The target is an N-acetyltransferase domain-containing protein from a viral metagenome.

Target sequence: MNIGTPSTYTQSKLIGTNSPTELKEGSYWMNIKENNEIVASLYVNPYNNTAYIIRDVFVSEKYRNKGYGSQLISGILEHLKLKNRSIYLYVDPKNIGAMKLYKKFNFKLIKSEGIWGDKYKFIP

Starting antibody Fv, numbered sequentially along each chain: VH: QVQLVQSGPEVKKPGASVKVSCKASGYTFTSFDISWVRQAPGQGLEWLGWIDPYDGETNYAQKFQGRVTMTTDTSTSTASMELRSLRSDDTAVYYCARVNLYFEGDYWLNFDEFYDPWGQGTLVTVSS VL: DIQMTQSPVSLSASVGDRVTITCRASQSVRRYVNWYQQKPGRAPKLLIYYASKRATGGPSRFSGRGSETEFSLTISSLQPEDFATYYCQQVFDYKWTFGQGTKLEIK

Predicted structure:
């Protein structure tokens, strides 16, 4: 049994350290740290008066495929739950892993156009 | 080959409304947002708002809330901007621009947006 | 709203000069800054996007850099066709704003 594994430590750090921080004008920043290093982060900005858009989802290369993306999305969706607003994002259609992640969290594809990127929407 | 062609110049009196149109060609109209920007004589660029032709979502600059309406007609690939209750300081060249996406970097989302192309501009003159 | 402040407001320079125009954001905009060139009577034209990427087909003498709140556009060797007004733009939030412009004039 691996007590204090990176996954356990990351969960603790996310909950206690990295709650989304409201910036100016309804923008939010969220990060996850391992060993005092930011290993994952995202920004959420207002899209318009009725919705948000997710920007800059980042997971450090050596920490990929370890659940950090899921933690970021789950955390921000829970934090914004009471705002009751739609959330948009764009994804490069070549990024299959990111698309699977967003579909897992009930983001729906609303438009797709070749190399121009796919637009997804979360409806609360 | 991608083009945005705008309607011709307008002369209006204070209190009137103006509607500037922007016809797109050479690309799938519903795939890109259209942004509207104006430039008063001798002044800089001022953003008015954007519209997503796919679902009609808009965002207007606070200064123009209540006076501006942006619409699209997908059957003619045309975006329109209407500015109401005109004043002399609304005299400007009005531009439409196509909003492009750029995805930066590795396997996670970093994307930028930029205007390319721009329409040729529409001069709106408001005078009594 | 995020304000973008350009410096200088105007600049006189000679062909062959190296010039740098700066743009400061009132809050972090990460790297979401574009630069446009506008000649009199013409629509603006994209030069730089994502702080440092040159537009397709753009001259290599234009370079951009910066992140967060401080950005610059550099023209390494000014050409006659570069006398124009230059605008930065932030696209971090979906209320996209321009700097006030920098007019580059022939000396």
């Amino acid at each position: 049994m691996n007590i204090g594994t990176p996954s356990t430590y990351t969960q603790s750090k996310l909950i206690g350290t990295n709650s989304p921080t409201e910036l100016k004008e309804g923008s939010y920043w969220m990060n996850i740290k391992e060993n005092n290093e930011i290993v994952a982060s995202l920004y959420v900005n207002p899209y318009n008066n009725t919705a948000y858009i997710i920007r800059d989802v980042f997971v450090s290369e050596k920490y990929r495929n370890k659940g950090y993306g899921s933690q970021l999305i789950s955390g921000i969706l829970e934090h914004l739950k009471l705002k009751n607003r739609s959330i948009y994002l764009y994804v490069d259609p070549k990024n299959i892993g990111a698309m699977k992640l967003y579909k897992k969290f009930n983001f729906k594809l609303i438009k797709s156009e070749g190399i121009w990127g796919d637009k997804y929407k979360f409806i609360p | 080959q991608v083009q945005l062609v705008q309607s011709g110049p307008e002369v209006k009196k204070p209190g009137a409304s103006v509607k500037v149109s922007c016809k797109a060609s050479g690309y799938t109209f519903t795939s890109f947002d259209i942004s509207w920007v104006r430039q008063a004589p001798g002044q800089g660029l001022e953003w008015l708002g954007w519209i997503d032709p796919y679902d009609g979502e808009t965002n207007y600059a606070q200064k123009f809330q209540g006076r501006v309406t942006m619409t699209t007609d997908t059957s003619t690939s045309t975006a329109s901007m209407e500015l109401r209750s005109l004043r002399s300081d609304d005299t400007a060249v009005y531009y439409c621009a196509r909003v492009n996406l750029y995805f930066e970097g590795d396997y996670w989302l970093n994307f930028d947006e930029f205007y390319d192309p721009w329409g040729q501009g529409t001069l709106v003159t408001v005078s009594s | 709203d995020i304000q973008m402040t350009q410096s200088p407001v105007s600049l006189s320079a000679s062909v062959g000069d190296r010039v740098t125009i700066t743009c400061r954001a009132s809050q972090s905009v990460r790297r979401y800054v574009n630069w446009y060139q506008q000649k009199p009577g013409r629509a603006p034209k994209l030069l730089i996007y994502y702080a440092s990427k040159r537009a397709t087909g753009g001259p290599s003498r234009f370079s951009g850099r910066g992140s967060e709140t401080e950005f610059s556009l550099t023209i390494s060797s000014l050409q006659p066709e570069d006398f124009a007004t230059y605008y930065c733009q932030q696209v971090f939030d979906y209320k996209w704003t321009f700097g006030q412009g920098t007019k580059l004039e022939i000396k």

All structures and outcomes here are computed predictions about the binding interface, not measurements.

Is binding predicted to survive heavy L101D/light Y94V intact? In the starting design, our template, heavy L101 in CDR-H3 rests against target Y90. Light Y94 in CDR-L3 lies against target Y47, I53 and R55.

Result: No, predicted binding weakens sharply, and the template stays. The mutant has no reliable pose, so its contacts cannot be read. Putting a charge beside an aromatic ring and shrinking a broad side chain could both be costly, but their effects cannot be separated here.

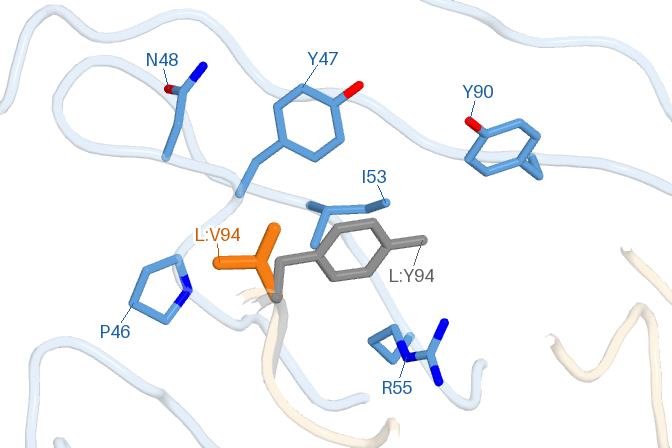
Light Y94V, laid onto the template's pose near target Y47, I53 and R55, with the old side chain gray, the new one orange and the target blue. Only one of the repeated predictions is pictured each time, with dashes for its possible hydrogen bonds; the text counts only contacts that most of the models share.

Does heavy S31R make this a better or a worse predicted binder? Heavy S31, in CDR-H1, touches E113 in a target loop.

Result: Neither; it stays comparable, and the template is unchanged. The arginine also touches E113 but forms no salt bridge. Placing opposite charges near each other does not guarantee that they pair.

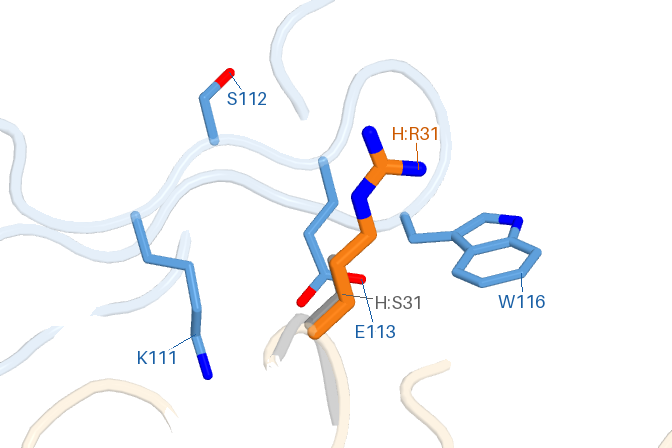
Heavy S31R beside target K111, E113 and W116.

Is heavy L109F expected to increase affinity? Heavy L109, in CDR-H3, nestles against target V57, Y90, V91 and Y102, and its backbone hydrogen-bonds to that of target D56.

Result: No; no change is expected, so leucine stays. The phenylalanine keeps V57 and Y102, gives up Y90 and V91, and shifts the backbone bond to V57. Nearby, heavy N110 gains target D56 and heavy F111 gains target I53. The loop seems to accommodate the ring by trading contacts.

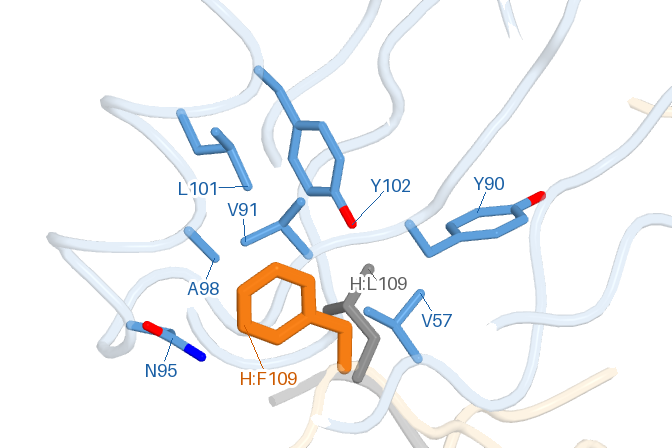
Heavy L109F among target V57, Y90, V91 and Y102.

Does modelled binding come through heavy F32H intact? Heavy F32, in CDR-H1, leans on W116 in a target loop.

Result: Yes, and it improves, making this mutant the template. The histidine only grazes target K111 and W116. Elsewhere, heavy N110 and light R30 gain packing against target D56, while heavy L109 loses target V91 and light F92 loses its packing on target N45. A smaller, more polar ring may suit this partly charged spot, though the contacts do not clearly explain the gain.

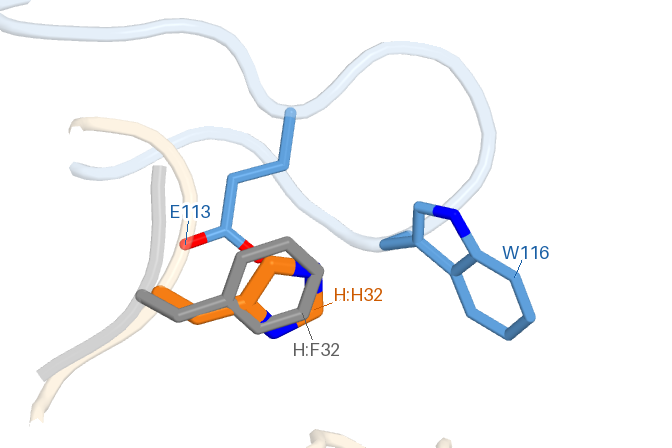
Heavy F32H near target E113 and W116.

Would heavy F103L give a better or a worse binder in the prediction? Heavy F103, in CDR-H3, spans target Y90, V91, D92 and G117.

Result: A much worse binder, and it is set aside. Leucine retains only D92, and a new contact between heavy Y107 and target F58 does not compensate. Both side chains are hydrophobic, so shape is the likely issue: a flat ring reaches across this patch as a shorter, branched chain cannot.

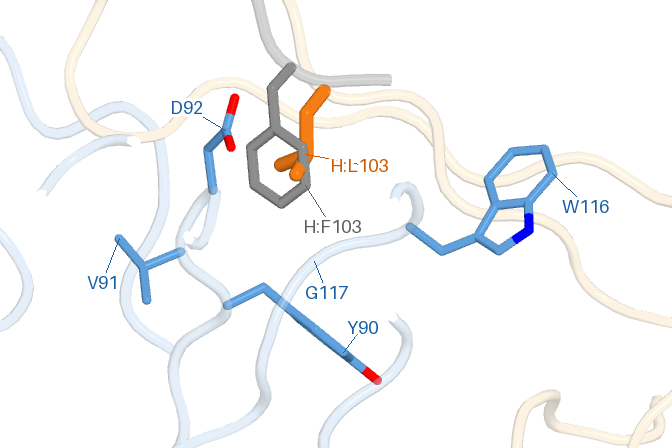
Heavy F103L against target Y90, V91, D92 and G117.

Should we expect higher affinity from heavy S31M/light Y94F? In the template, heavy S31 touches target E113, and light Y94 sits against target Y47 and I53.

Result: No; a decrease is expected, and the template stands. The methionine reaches target K111 as well as E113, and the phenylalanine touches target Y47, I53 and R55. Added contact evidently need not help. Losing the tyrosine hydroxyl or placing a greasy chain among charges might be responsible, but neither mutation is tested alone.

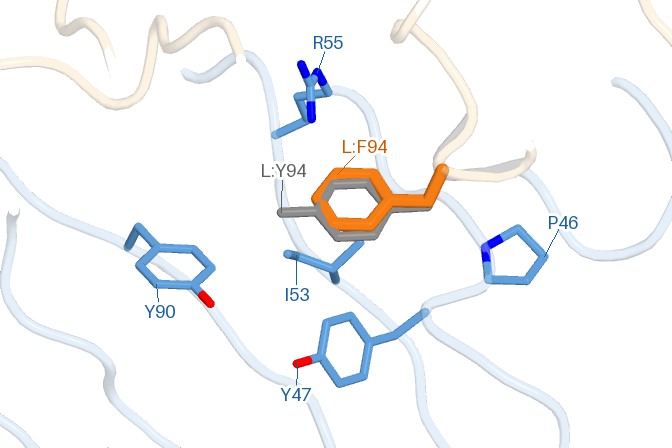
Light Y94F beside target Y47, I53 and R55.

Is binding predicted to withstand heavy D55Y? Heavy D55, in CDR-H2, forms a salt bridge with target K119.

Result: No, it weakens, so aspartate stays. The tyrosine lies against target I110 and hydrogen-bonds to its backbone, but the salt bridge is gone, as are the hydrogen bonds from heavy E57 and T58 to target N48. The ring probably costs a useful charge pair and nudges the loop out of place.

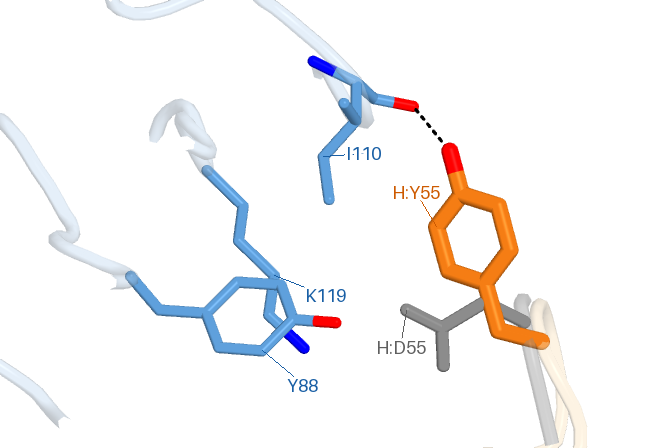
Heavy D55Y near target Y88, I110 and K119.

Is the predicted binder better or worse with heavy T30S? Heavy T30, in CDR-H1, hydrogen-bonds through its backbone to target K111.

Result: Neither; it is comparable, and threonine remains. Serine preserves that bond and adds one to target E113. Threonine's methyl group appears dispensable, and the new bond may do little more than replace one with water.

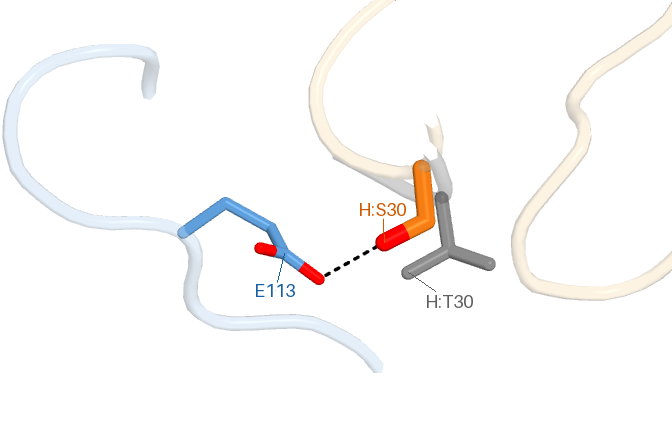
Heavy T30S next to target E113.

Is heavy D33P expected to raise affinity? Heavy D33, in CDR-H1, makes only glancing contact with target Y90 and K111.

Result: No; a large decrease is expected, and the template is kept. Proline has no steady contact with the target. CDR-H2 also rearranges its contacts: heavy D52 loses its salt bridge to target K119, and heavy E57 picks one up. Proline restricts the backbone and removes both an amide hydrogen and, here, a charge, so it may disturb the support for neighboring loops.

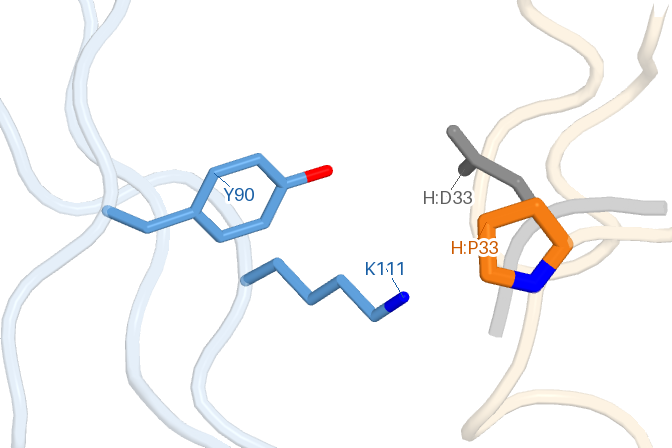
Heavy D33P near target Y90 and K111.

Does computed binding survive heavy T58I/L109A intact? Heavy T58, in CDR-H2, makes a backbone hydrogen bond to target N48. In the current template, heavy L109 only brushes target D56, V57 and N95.

Result: Yes, and it improves, so both mutations join the template. Isoleucine keeps the backbone bond, and alanine sits lightly against target I54, R55, D56, V57, Y90 and Y102. Light R30 loses packing against target D56, and light Y32 loses its hydrogen bond to it. A small residue may let CDR-H3 settle more comfortably, or isoleucine may steady CDR-H2, but neither can be credited alone.

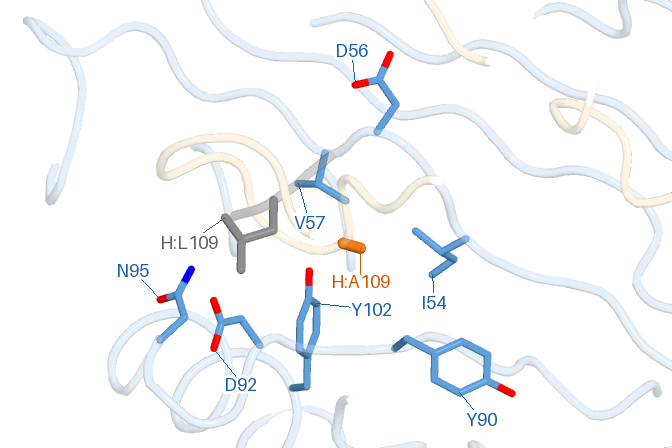
Heavy L109A among target I54, D56, V57, Y90 and Y102.

Does heavy N110S turn this into a better or a worse predicted binder? Heavy N110, in CDR-H3, scarcely reaches target D56.

Result: Neither; it stays comparable, and the template holds. Serine makes firmer contact with D56 to no evident benefit, suggesting that either small polar side chain will do.

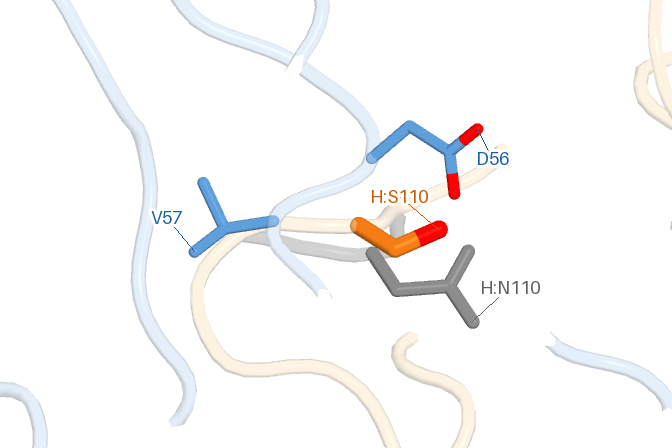
Heavy N110S beside target D56 and V57.

Is an increase in affinity expected from heavy Y54D/I58T? Heavy Y54, in CDR-H2, hydrogen-bonds to the backbone of target I110 and rests on target K111. Heavy I58, which would revert to its starting residue, has a backbone bond to target N48.

Result: No; a large decrease is expected, and neither mutation is kept. Threonine preserves the N48 bond. Aspartate still touches K111 but loses the I110 bond, and light F92 loses its backbone bond to target N45. Aspartate is short and normally cannot donate a hydrogen bond from its side chain, which may matter, although the reversion could share the blame.

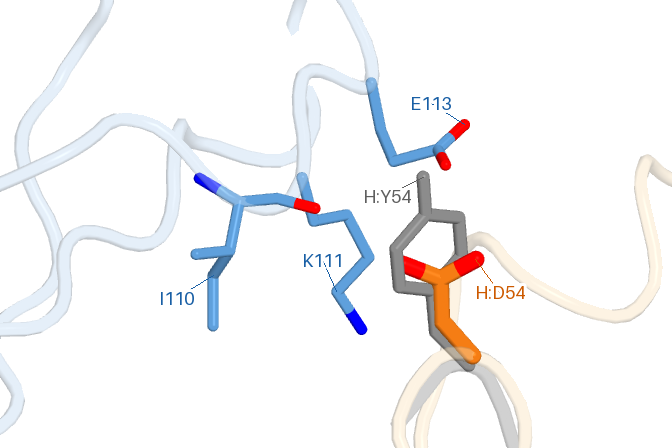
Heavy Y54D near target I110, K111 and E113.

Is modelled binding preserved with heavy Y54H/N110S? In the template, heavy Y54 engages target K111 and the I110 backbone, while heavy N110 just grazes target D56.

Result: Yes, it is intact but no better, so the template stays. Histidine keeps both of tyrosine's interactions, and serine hydrogen-bonds to D56. Another ring able to donate a hydrogen bond seems an adequate stand-in at heavy 54.

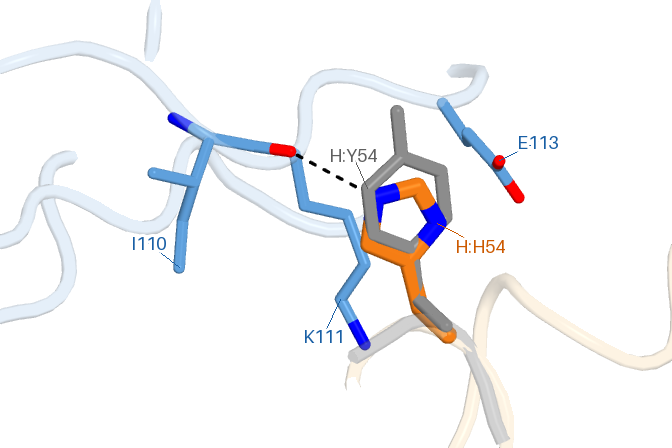
Heavy Y54H near target I110, K111 and E113.

Would heavy F103L/A109G be a better or a worse binder, as predicted? Heavy F103 covers target Y90, V91, D92 and G117, and heavy A109 lightly touches target I54 through V57, Y90 and Y102.

Result: A worse binder, and it is dropped. Leucine again holds only D92, and glycine merely skims Y90. Since F103L hurt by itself on an earlier template, the missing ring is the likely cause; glycine's own effect is unresolved.

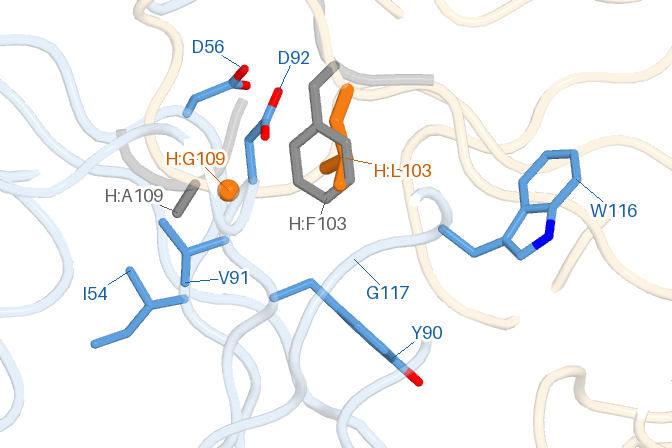
Heavy F103L/A109G near target D56, Y90, V91, D92 and G117.

Is heavy Y54H alone expected to increase affinity? The tyrosine it replaces lies on target K111 and bonds to the backbone of target I110.

Result: No; no change is expected, and tyrosine stays. Histidine reproduces both contacts and adds a hydrogen bond to target E113. As at heavy 30, an extra bond to that loop glutamate appears to be worth little.

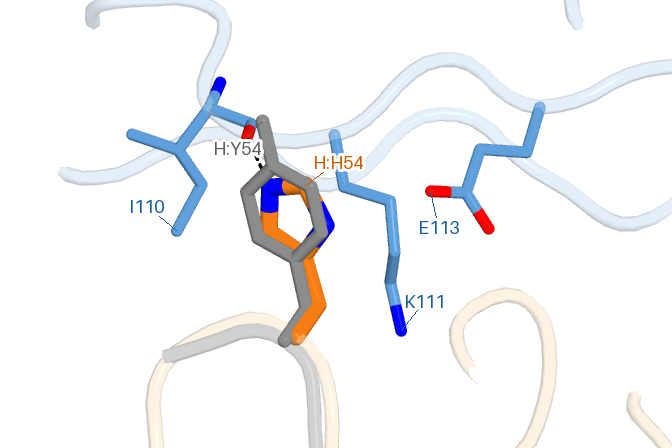
Heavy Y54H with target I110, K111 and E113.

The best design overall carries heavy F32H/T58I/L109A. It is predicted to bind far better than the starting antibody, with a confidently modelled interface.

Final sequence: VH: QVQLVQSGPEVKKPGASVKVSCKASGYTFTSHDISWVRQAPGQGLEWLGWIDPYDGEINYAQKFQGRVTMTTDTSTSTASMELRSLRSDDTAVYYCARVNLYFEGDYWANFDEFYDPWGQGTLVTVSS VL: DIQMTQSPVSLSASVGDRVTITCRASQSVRRYVNWYQQKPGRAPKLLIYYASKRATGGPSRFSGRGSETEFSLTISSLQPEDFATYYCQQVFDYKWTFGQGTKLEIK

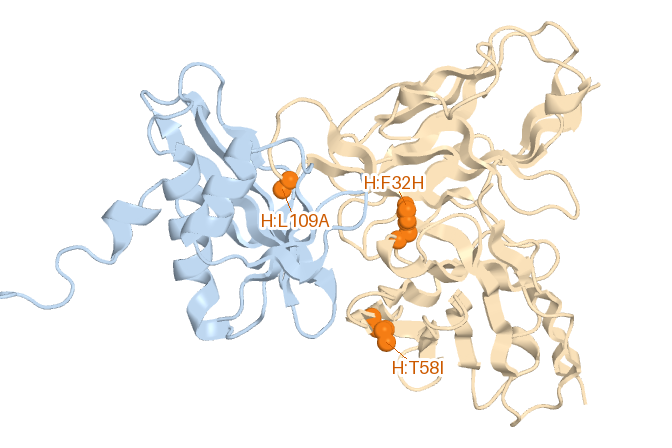
The final complex, with the target pale blue, the antibody pale orange and the side chains that differ from the start shown as orange spheres.

For this target, the predictions favor an aromatic CDR-H3 with acidic and hydrogen-bonding support from CDR-H2. The clearest need is the ring of heavy F103 across target Y90, V91, D92 and G117. Around it, heavy L101 and F111 cover target Y90, heavy W108 reaches target A98 and L101 in a helix, and light Y94 lies on target Y47, I53 and R55, though none of these is tested singly.

In CDR-H2, the predictions favor acids at heavy 52 and 55 facing target K111 and K119, a hydrogen-bonding ring such as tyrosine or histidine at heavy 54, and intact bonds from heavy 57 and 58 to target N48. They also favor histidine at heavy 32, and isoleucine at heavy 58 together with alanine at heavy 109.

The changes to avoid are leucine at heavy 103, proline at heavy 33 and tyrosine at heavy 55. Aspartate at heavy 54 or 101, methionine at heavy 31 and replacements for light Y94 are suspect, but appear only in double mutants. Extra contacts with target E113 or D56 bring no predicted gain on their own.